User: The target is thioredoxin, from Alphaproteobacteria.
Target sequence: MKEVTDATFKSEVLNSGKPVLVKFGAEWCGPCRMLAPILEEVLAAESANFGIVSVDVDNCPKISAEYGIQSLPTMILFKGGENVAQFMGMMQKEDVISRVKEVI
Starting antibody, heavy and light variable chains, each numbered straight through: VH: EVQLVESGGGLVQPGGSLRLSCAASGFTEKPPAMNWVRQAPGKGLEWVGFIASESYGSTTEYSTSVKGRFTISRDNSKNTLYLQMNSLRAEDTAVYYCARPGKKHPLEFWGQGTLVTVSS VL: DIQMTQSPSSLSASVGDRVTITCRASSSVYLLHWYQQKPGKAPKLLIYDTSNLLSGVPSRFSGSGSGTDYTLTISSLQPEDFATYYCQQDFVFPYTFGQGTKLEIK
Structures and binding outcomes here are all computed, so experiments might tell a different story. Round one joins heavy-chain S53→T to light-chain F91→M. S53 hydrogen-bonds to target D58, and F91 packs against target P31 and M90. Is the pair an upgrade over the parent sequence for binding?

Reply: No, it's a predicted sideways move, so the parent sequence stays as it is. T53 keeps the hydrogen bond to D58 and also packs against it, while M91 rests on G30 and P31. Threonine retains serine's hydroxyl, which probably helps the D58 contact survive.

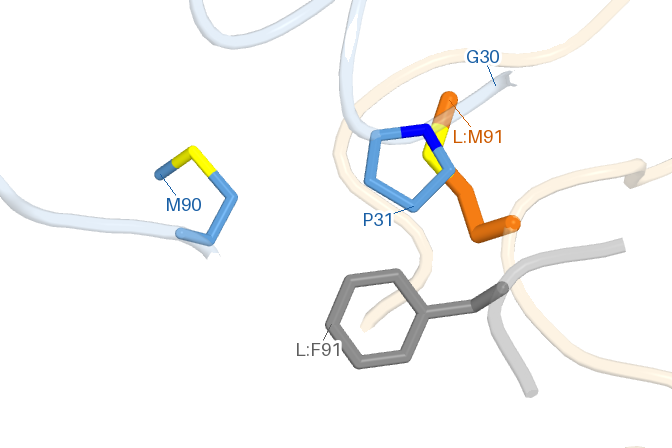
Close-up of light-chain F91→M, old side chain gray and new one orange, with target residues G30, P31 and M90 in blue. Only one of the repeated predictions is pictured each time, with dashes for its possible hydrogen bonds; the text counts only contacts that most of the models share.

User: Next, heavy-chain S53→N alone, at the same D58 hydrogen bond. My supervisor wants this checked: is it a better binder than the parent sequence?

Reply: No, it's predicted to be a far poorer binder, and the parent sequence stands. The model finds no reliable placement for N53 against the target. Asparagine is polar too, but it is bulkier than serine and has no hydroxyl, which may be why it fails to substitute.

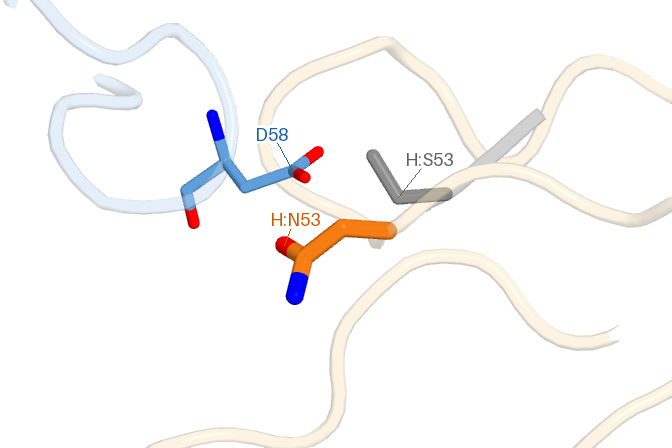
Close-up of heavy-chain S53→N beside target D58.

User: Now two heavy-chain mutations, A33→N/K103→G. A33 packs against target W28, and K103 only grazes target E27. Does the pair reduce binding to the target?

Reply: No, it's predicted to increase it, and both mutations join the parent sequence. N33 still packs against W28, and G103 makes no lasting contact. Elsewhere, light-chain Y30 now reaches target R33 and light-chain F91 reaches target M34, though heavy-chain K104 loses a backbone hydrogen bond to E27. The larger N33 may offer W28 more surface, but the round can't say which mutation helps.

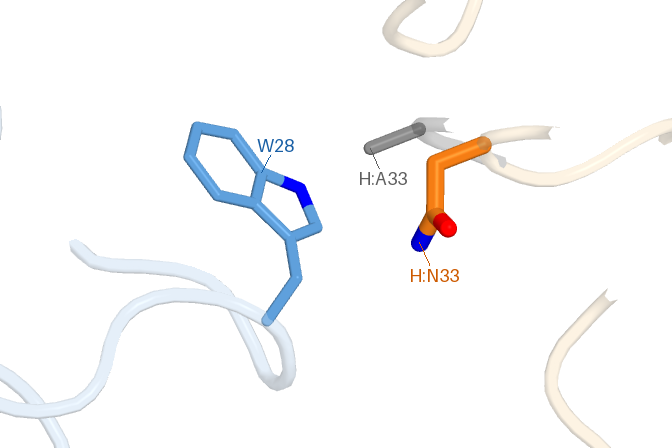
Close-up of heavy-chain A33→N beside target W28.

User: With N33 and G103 in place, take heavy-chain H105→I. H105 has no steady contact with the target. Would this be a gain or a loss for binding?

Reply: A predicted gain, so I105 is carried forward. The contacts don't explain it: I105 doesn't steadily touch the target either, and light-chain D90 even loses its salt bridge with R33.

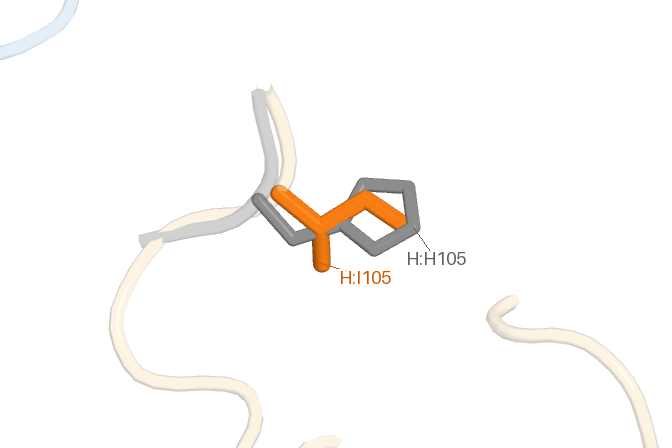
Close-up of heavy-chain H105→I, where no target residue is close enough to be drawn.

User: Next comes heavy-chain Y56→N/K104→Y. Y56 packs against target W28, V57 and L72, and K104 against target E27. Is this an upgrade over the parent sequence?

Reply: No, it's a steep predicted downgrade, and the parent sequence is unchanged. Neither N56 nor Y104 gets a dependable position in the model. N56 gives up a large aromatic side chain that spans three target residues, a likely problem, but this pair alone can't separate the two effects.

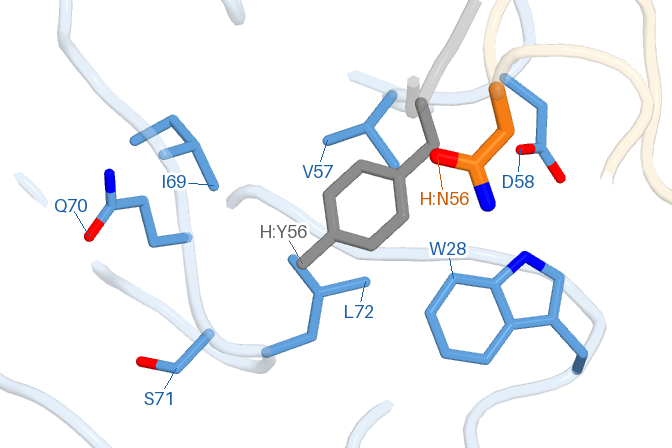
Close-up of heavy-chain Y56→N, with target residues including W28, V57 and L72.

User: Light-chain F91→M returns, this time alone and in the newer parent sequence, where F91 packs against target G30, P31 and M34. Is that version the better binder?

Reply: No, it's expected to be much the poorer binder, so F91 stays. The model can't place M91 with any certainty. The same mutation came out level in round one, but that was in the starting antibody and alongside T53. F91 has since gained contact with M34, so there may now be more for an aromatic ring to lose.

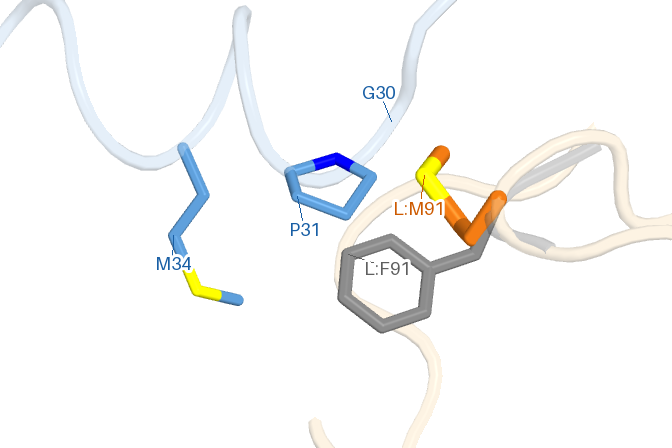
Close-up of light-chain F91→M laid onto the earlier design's pose, with target residues G30, P31 and M34.

User: What about light-chain F93→E? F93 packs against target W28. Does the mutation reduce binding?

Reply: Yes, it's predicted to reduce it drastically, and the parent sequence keeps F93. E93 has no trustworthy location in the model. Swapping an aromatic ring for a charged side chain probably forfeits the nonpolar contact with W28.

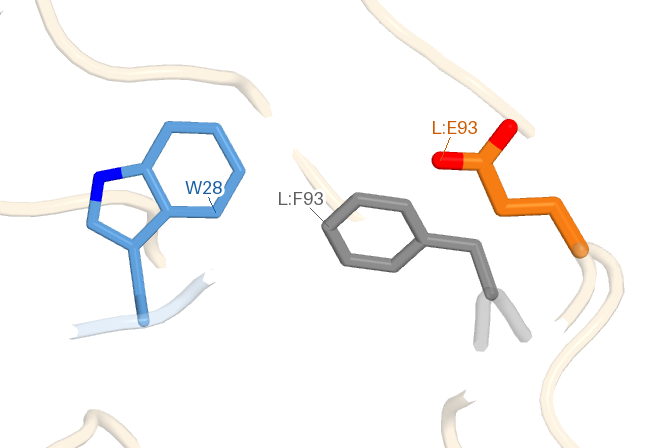
Close-up of light-chain F93→E beside target W28.

User: Heavy-chain Y56→N again, now without the change at K104. Y56 still packs against W28, V57 and L72. Would this be a gain or a loss?

Reply: A loss, and a heavy one by prediction, so Y56 stays. Once more N56 can't be positioned convincingly. This isolates the mutation: Y56→N is damaging by itself, presumably because the small polar side chain can't cover what the ring covered. The effect of K104→Y remains unknown.

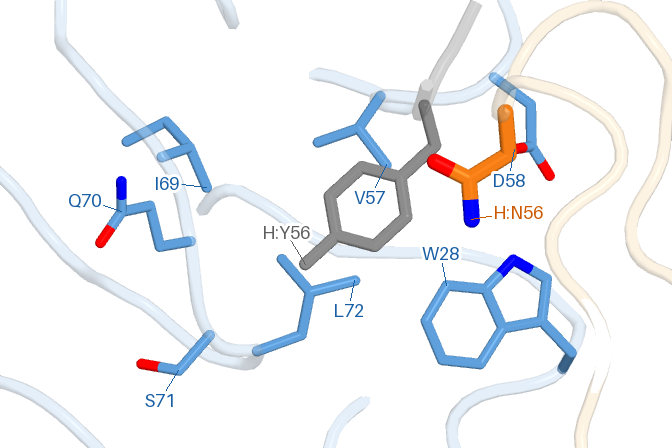
Close-up of heavy-chain Y56→N on its own, with target residues including W28, V57 and L72.

User: Then heavy-chain S55→Y/Y56→F. S55 hydrogen-bonds to the backbone of target V57 and D58 and packs against D58 and P61. Y56 has the contacts just described. Is the pair an upgrade?

Reply: No, it's a severe predicted downgrade, and the parent sequence holds. The model commits to no position for Y55 or F56. Tyrosine may be too bulky where a small serine fits closely, but with both positions changed, the blame can't be assigned.

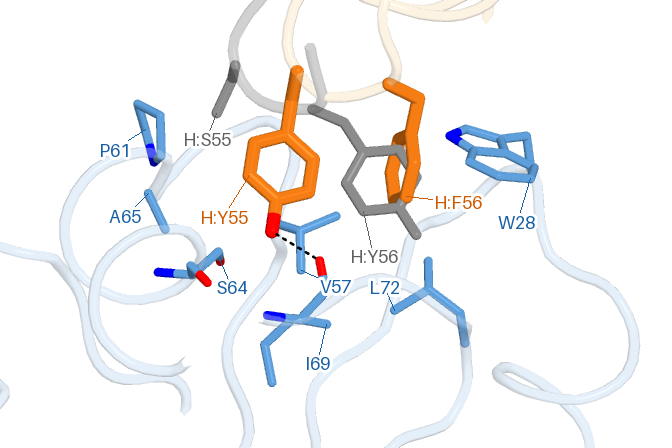
Close-up of heavy-chain S55→Y/Y56→F, with target residues including W28, V57, P61 and L72.

User: Back to heavy-chain position 53 with S53→Y. S53 hydrogen-bonds to D58 and packs against it. Is the Y53 version a better binder than the parent sequence?

Reply: No, it's modelled as a far poorer binder, so S53 remains. Y53 has no clear resting place at the interface. Tyrosine does carry a hydroxyl, so size is the likelier obstacle.

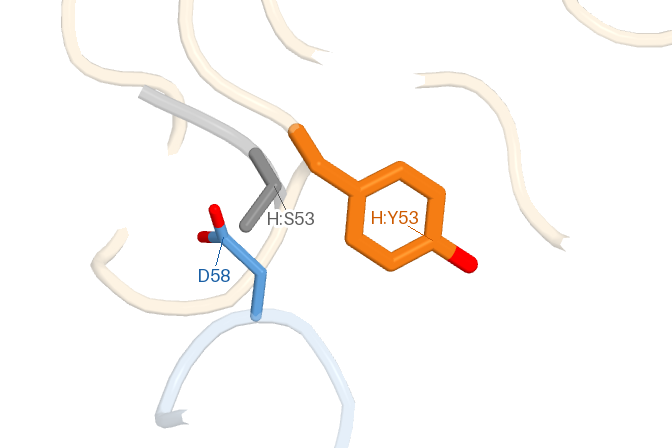
Close-up of heavy-chain S53→Y beside target D58.

User: On the light chain, Y30→R. Y30 packs against target R33 and M34. Does this reduce binding?

Reply: Yes, very strongly by prediction, and the parent sequence keeps Y30. R30's position is left unresolved. Arginine would bring a positive charge close to R33, which is also positive, so repulsion is a plausible cause.

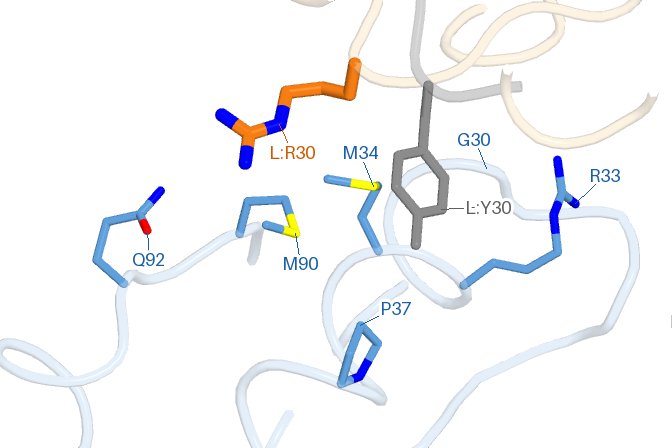
Close-up of light-chain Y30→R, with target residues including G30, R33 and M34.

User: Light-chain D49→P is next. D49 forms a salt bridge with target R33. A gain or a loss?

Reply: A large predicted loss, so D49 stays. P49 makes no lasting contact with the target. Light-chain D90 picks up a salt bridge with R33 and light-chain L31 packs against it, but heavy-chain S55 loses its hydrogen bond to the V57 backbone and Y30 leaves R33. Proline has no charge to offer R33, and D90 apparently doesn't make up for that.

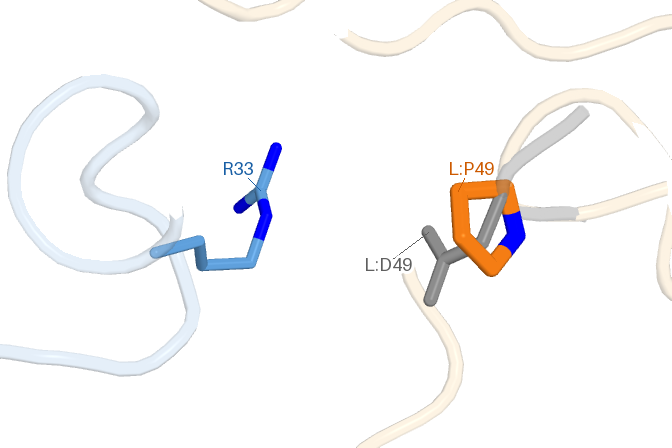
Close-up of light-chain D49→P beside target R33.

User: And heavy-chain F50→L? F50 packs against W28. Is it an upgrade over the parent sequence?

Reply: No, it's predicted to be a major downgrade, and F50 is kept. The model gives L50 no firm position. Leucine is nonpolar too, so the missing aromatic ring may be what matters against W28.

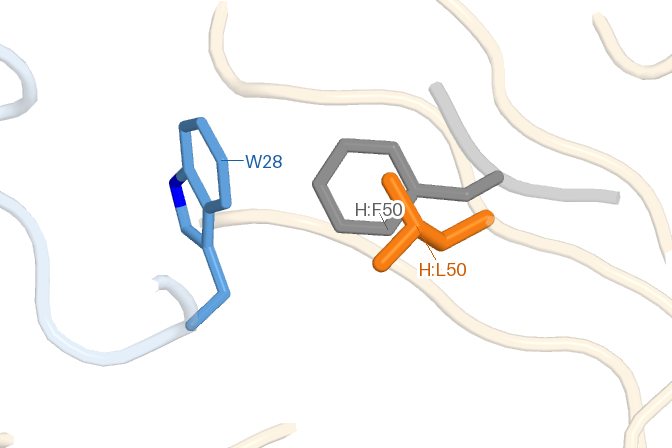
Close-up of heavy-chain F50→L beside target W28.

User: Light-chain L31→Y now. L31 just brushes target R33. Is the Y31 version the better binder?

Reply: Yes, it's the better binder by prediction, and Y31 joins the parent sequence. Y31 packs against G30 and R33, F91 gains a backbone-to-backbone hydrogen bond with G30, and Y30 gives up its contact with R33. Tyrosine's larger aromatic side chain probably supplies the extra surface.

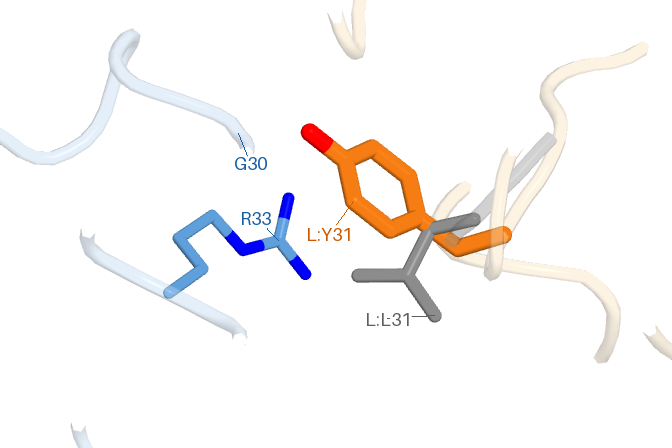
Close-up of light-chain L31→Y, with target residues G30 and R33.

User: With Y31 in the parent sequence, consider heavy-chain S55→N/light-chain Y31→F. S55 holds the V57 and D58 backbone and packs against D58 and P61, while Y31 covers G30 and R33. Does the pair reduce binding?

Reply: Yes, markedly, according to the prediction, so neither is adopted. N55 keeps the D58 backbone bond and its packing but loses the bond to V57. F31 packs against R33 and M34 instead of G30, and D90 gains a salt bridge with R33. The lost V57 bond may contribute, but the two mutations can't be told apart.

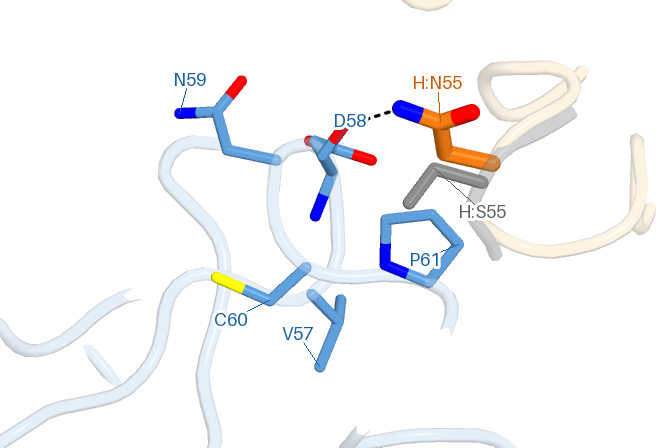
Close-up of heavy-chain S55→N, with target residues including V57, D58 and P61.

User: Heavy-chain E29→D/N33→A puts alanine back at position 33. E29 has no steady contact, and N33 now only skims W28. A gain or a loss?

Reply: A loss, again predicted to be large, so the parent sequence is kept. D29 touches nothing steadily, and A33 actually packs against W28. The damage shows elsewhere: S55 loses the V57 backbone, and F91 loses both its hydrogen bond with G30 and its packing on M34. The contacts don't show which mutation is responsible.

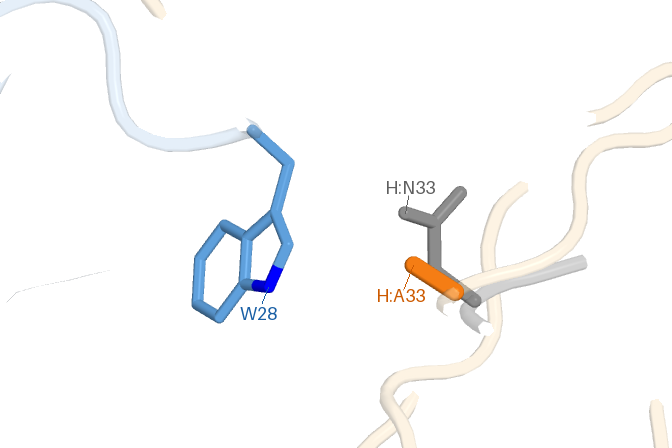
Close-up of heavy-chain N33→A beside target W28.

User: Heavy-chain S53→G removes the side chain that hydrogen-bonds to D58. Is that an upgrade?

Reply: No, it's a drastic predicted downgrade, and S53 stays. The model has no settled position for G53. Glycine has no side chain to bond with D58, the probable reason.

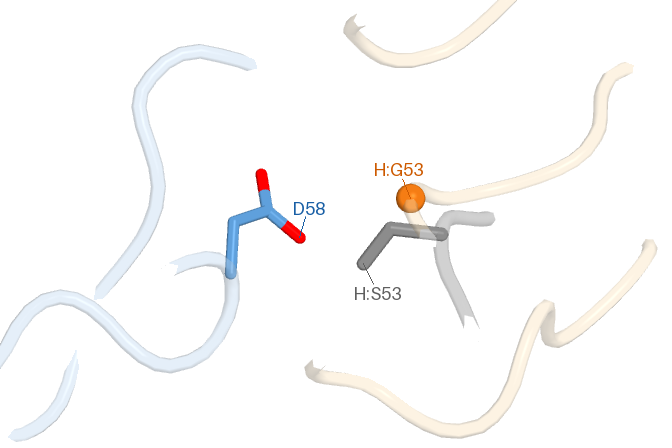
Close-up of heavy-chain S53→G beside target D58.

User: Light-chain Y31→S, then, with Y31 packing against G30 and R33. Is this the better binder?

Reply: No, it's the poorer binder by prediction, though the drop is less severe than in many other rounds. S31 hardly meets R33, and R33's salt bridge passes from D49 to D90. Serine is probably too small to replace the ring's packing. Y31 stays.

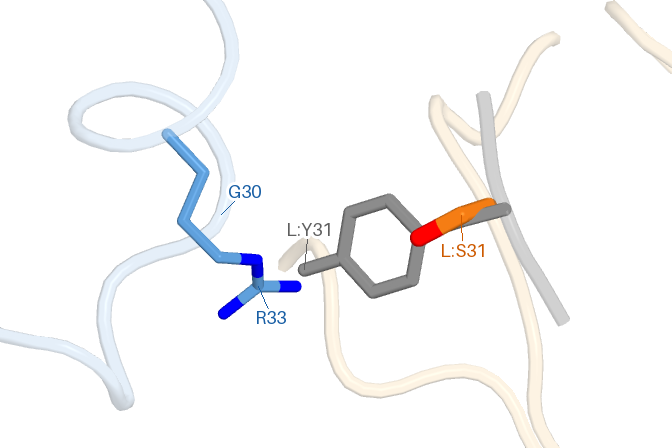
Close-up of light-chain Y31→S, with target residues G30 and R33.

User: Which sequence comes out best overall, and what does this target want from a binder?

Reply: The best is the parent sequence as it now stands, with N33, G103 and I105 in the heavy chain and Y31 in the light chain. It is predicted to bind far better than the starting antibody.
Final antibody: VH: EVQLVESGGGLVQPGGSLRLSCAASGFTEKPPNMNWVRQAPGKGLEWVGFIASESYGSTTEYSTSVKGRFTISRDNSKNTLYLQMNSLRAEDTAVYYCARPGGKIPLEFWGQGTLVTVSS VL: DIQMTQSPSSLSASVGDRVTITCRASSSVYYLHWYQQKPGKAPKLLIYDTSNLLSGVPSRFSGSGSGTDYTLTISSLQPEDFATYYCQQDFVFPYTFGQGTKLEIK

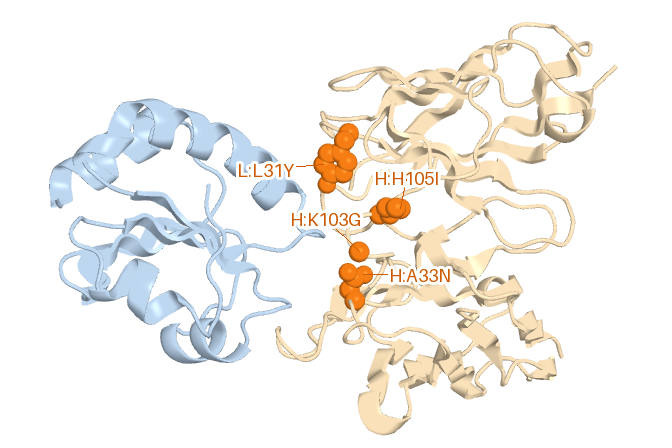
The whole final complex, target pale blue and binder pale orange, with the side chains that differ from the start as orange spheres.

The predictions favor aromatic side chains around the target's W28: heavy-chain F50 and Y56 and light-chain F93. Leucine at 50, asparagine at 56 and glutamate at 93 each fail alone.

Next to D58, they favor a small side chain with a hydroxyl at heavy-chain 53. Serine works, and threonine held level in its one paired test, while asparagine, glycine and tyrosine all fare badly. Serine also looks best at heavy-chain 55, against the V57 and D58 backbone, though its replacements were only tried in pairs.

Around G30, P31, R33 and M34, the light chain should offer aromatic rings at 30, 31 and 91 and a negative charge at 49. Avoid arginine at 30 and proline at 49. At 31, tyrosine beats leucine and serine, while phenylalanine was only tested alongside another change. At 91, methionine was tolerated in the starting antibody but not later.

Some lessons stay open. N33 and G103 arrived together, K104, which packs against E27, was never tested alone, and the benefit of I105 has no explanation in the contacts.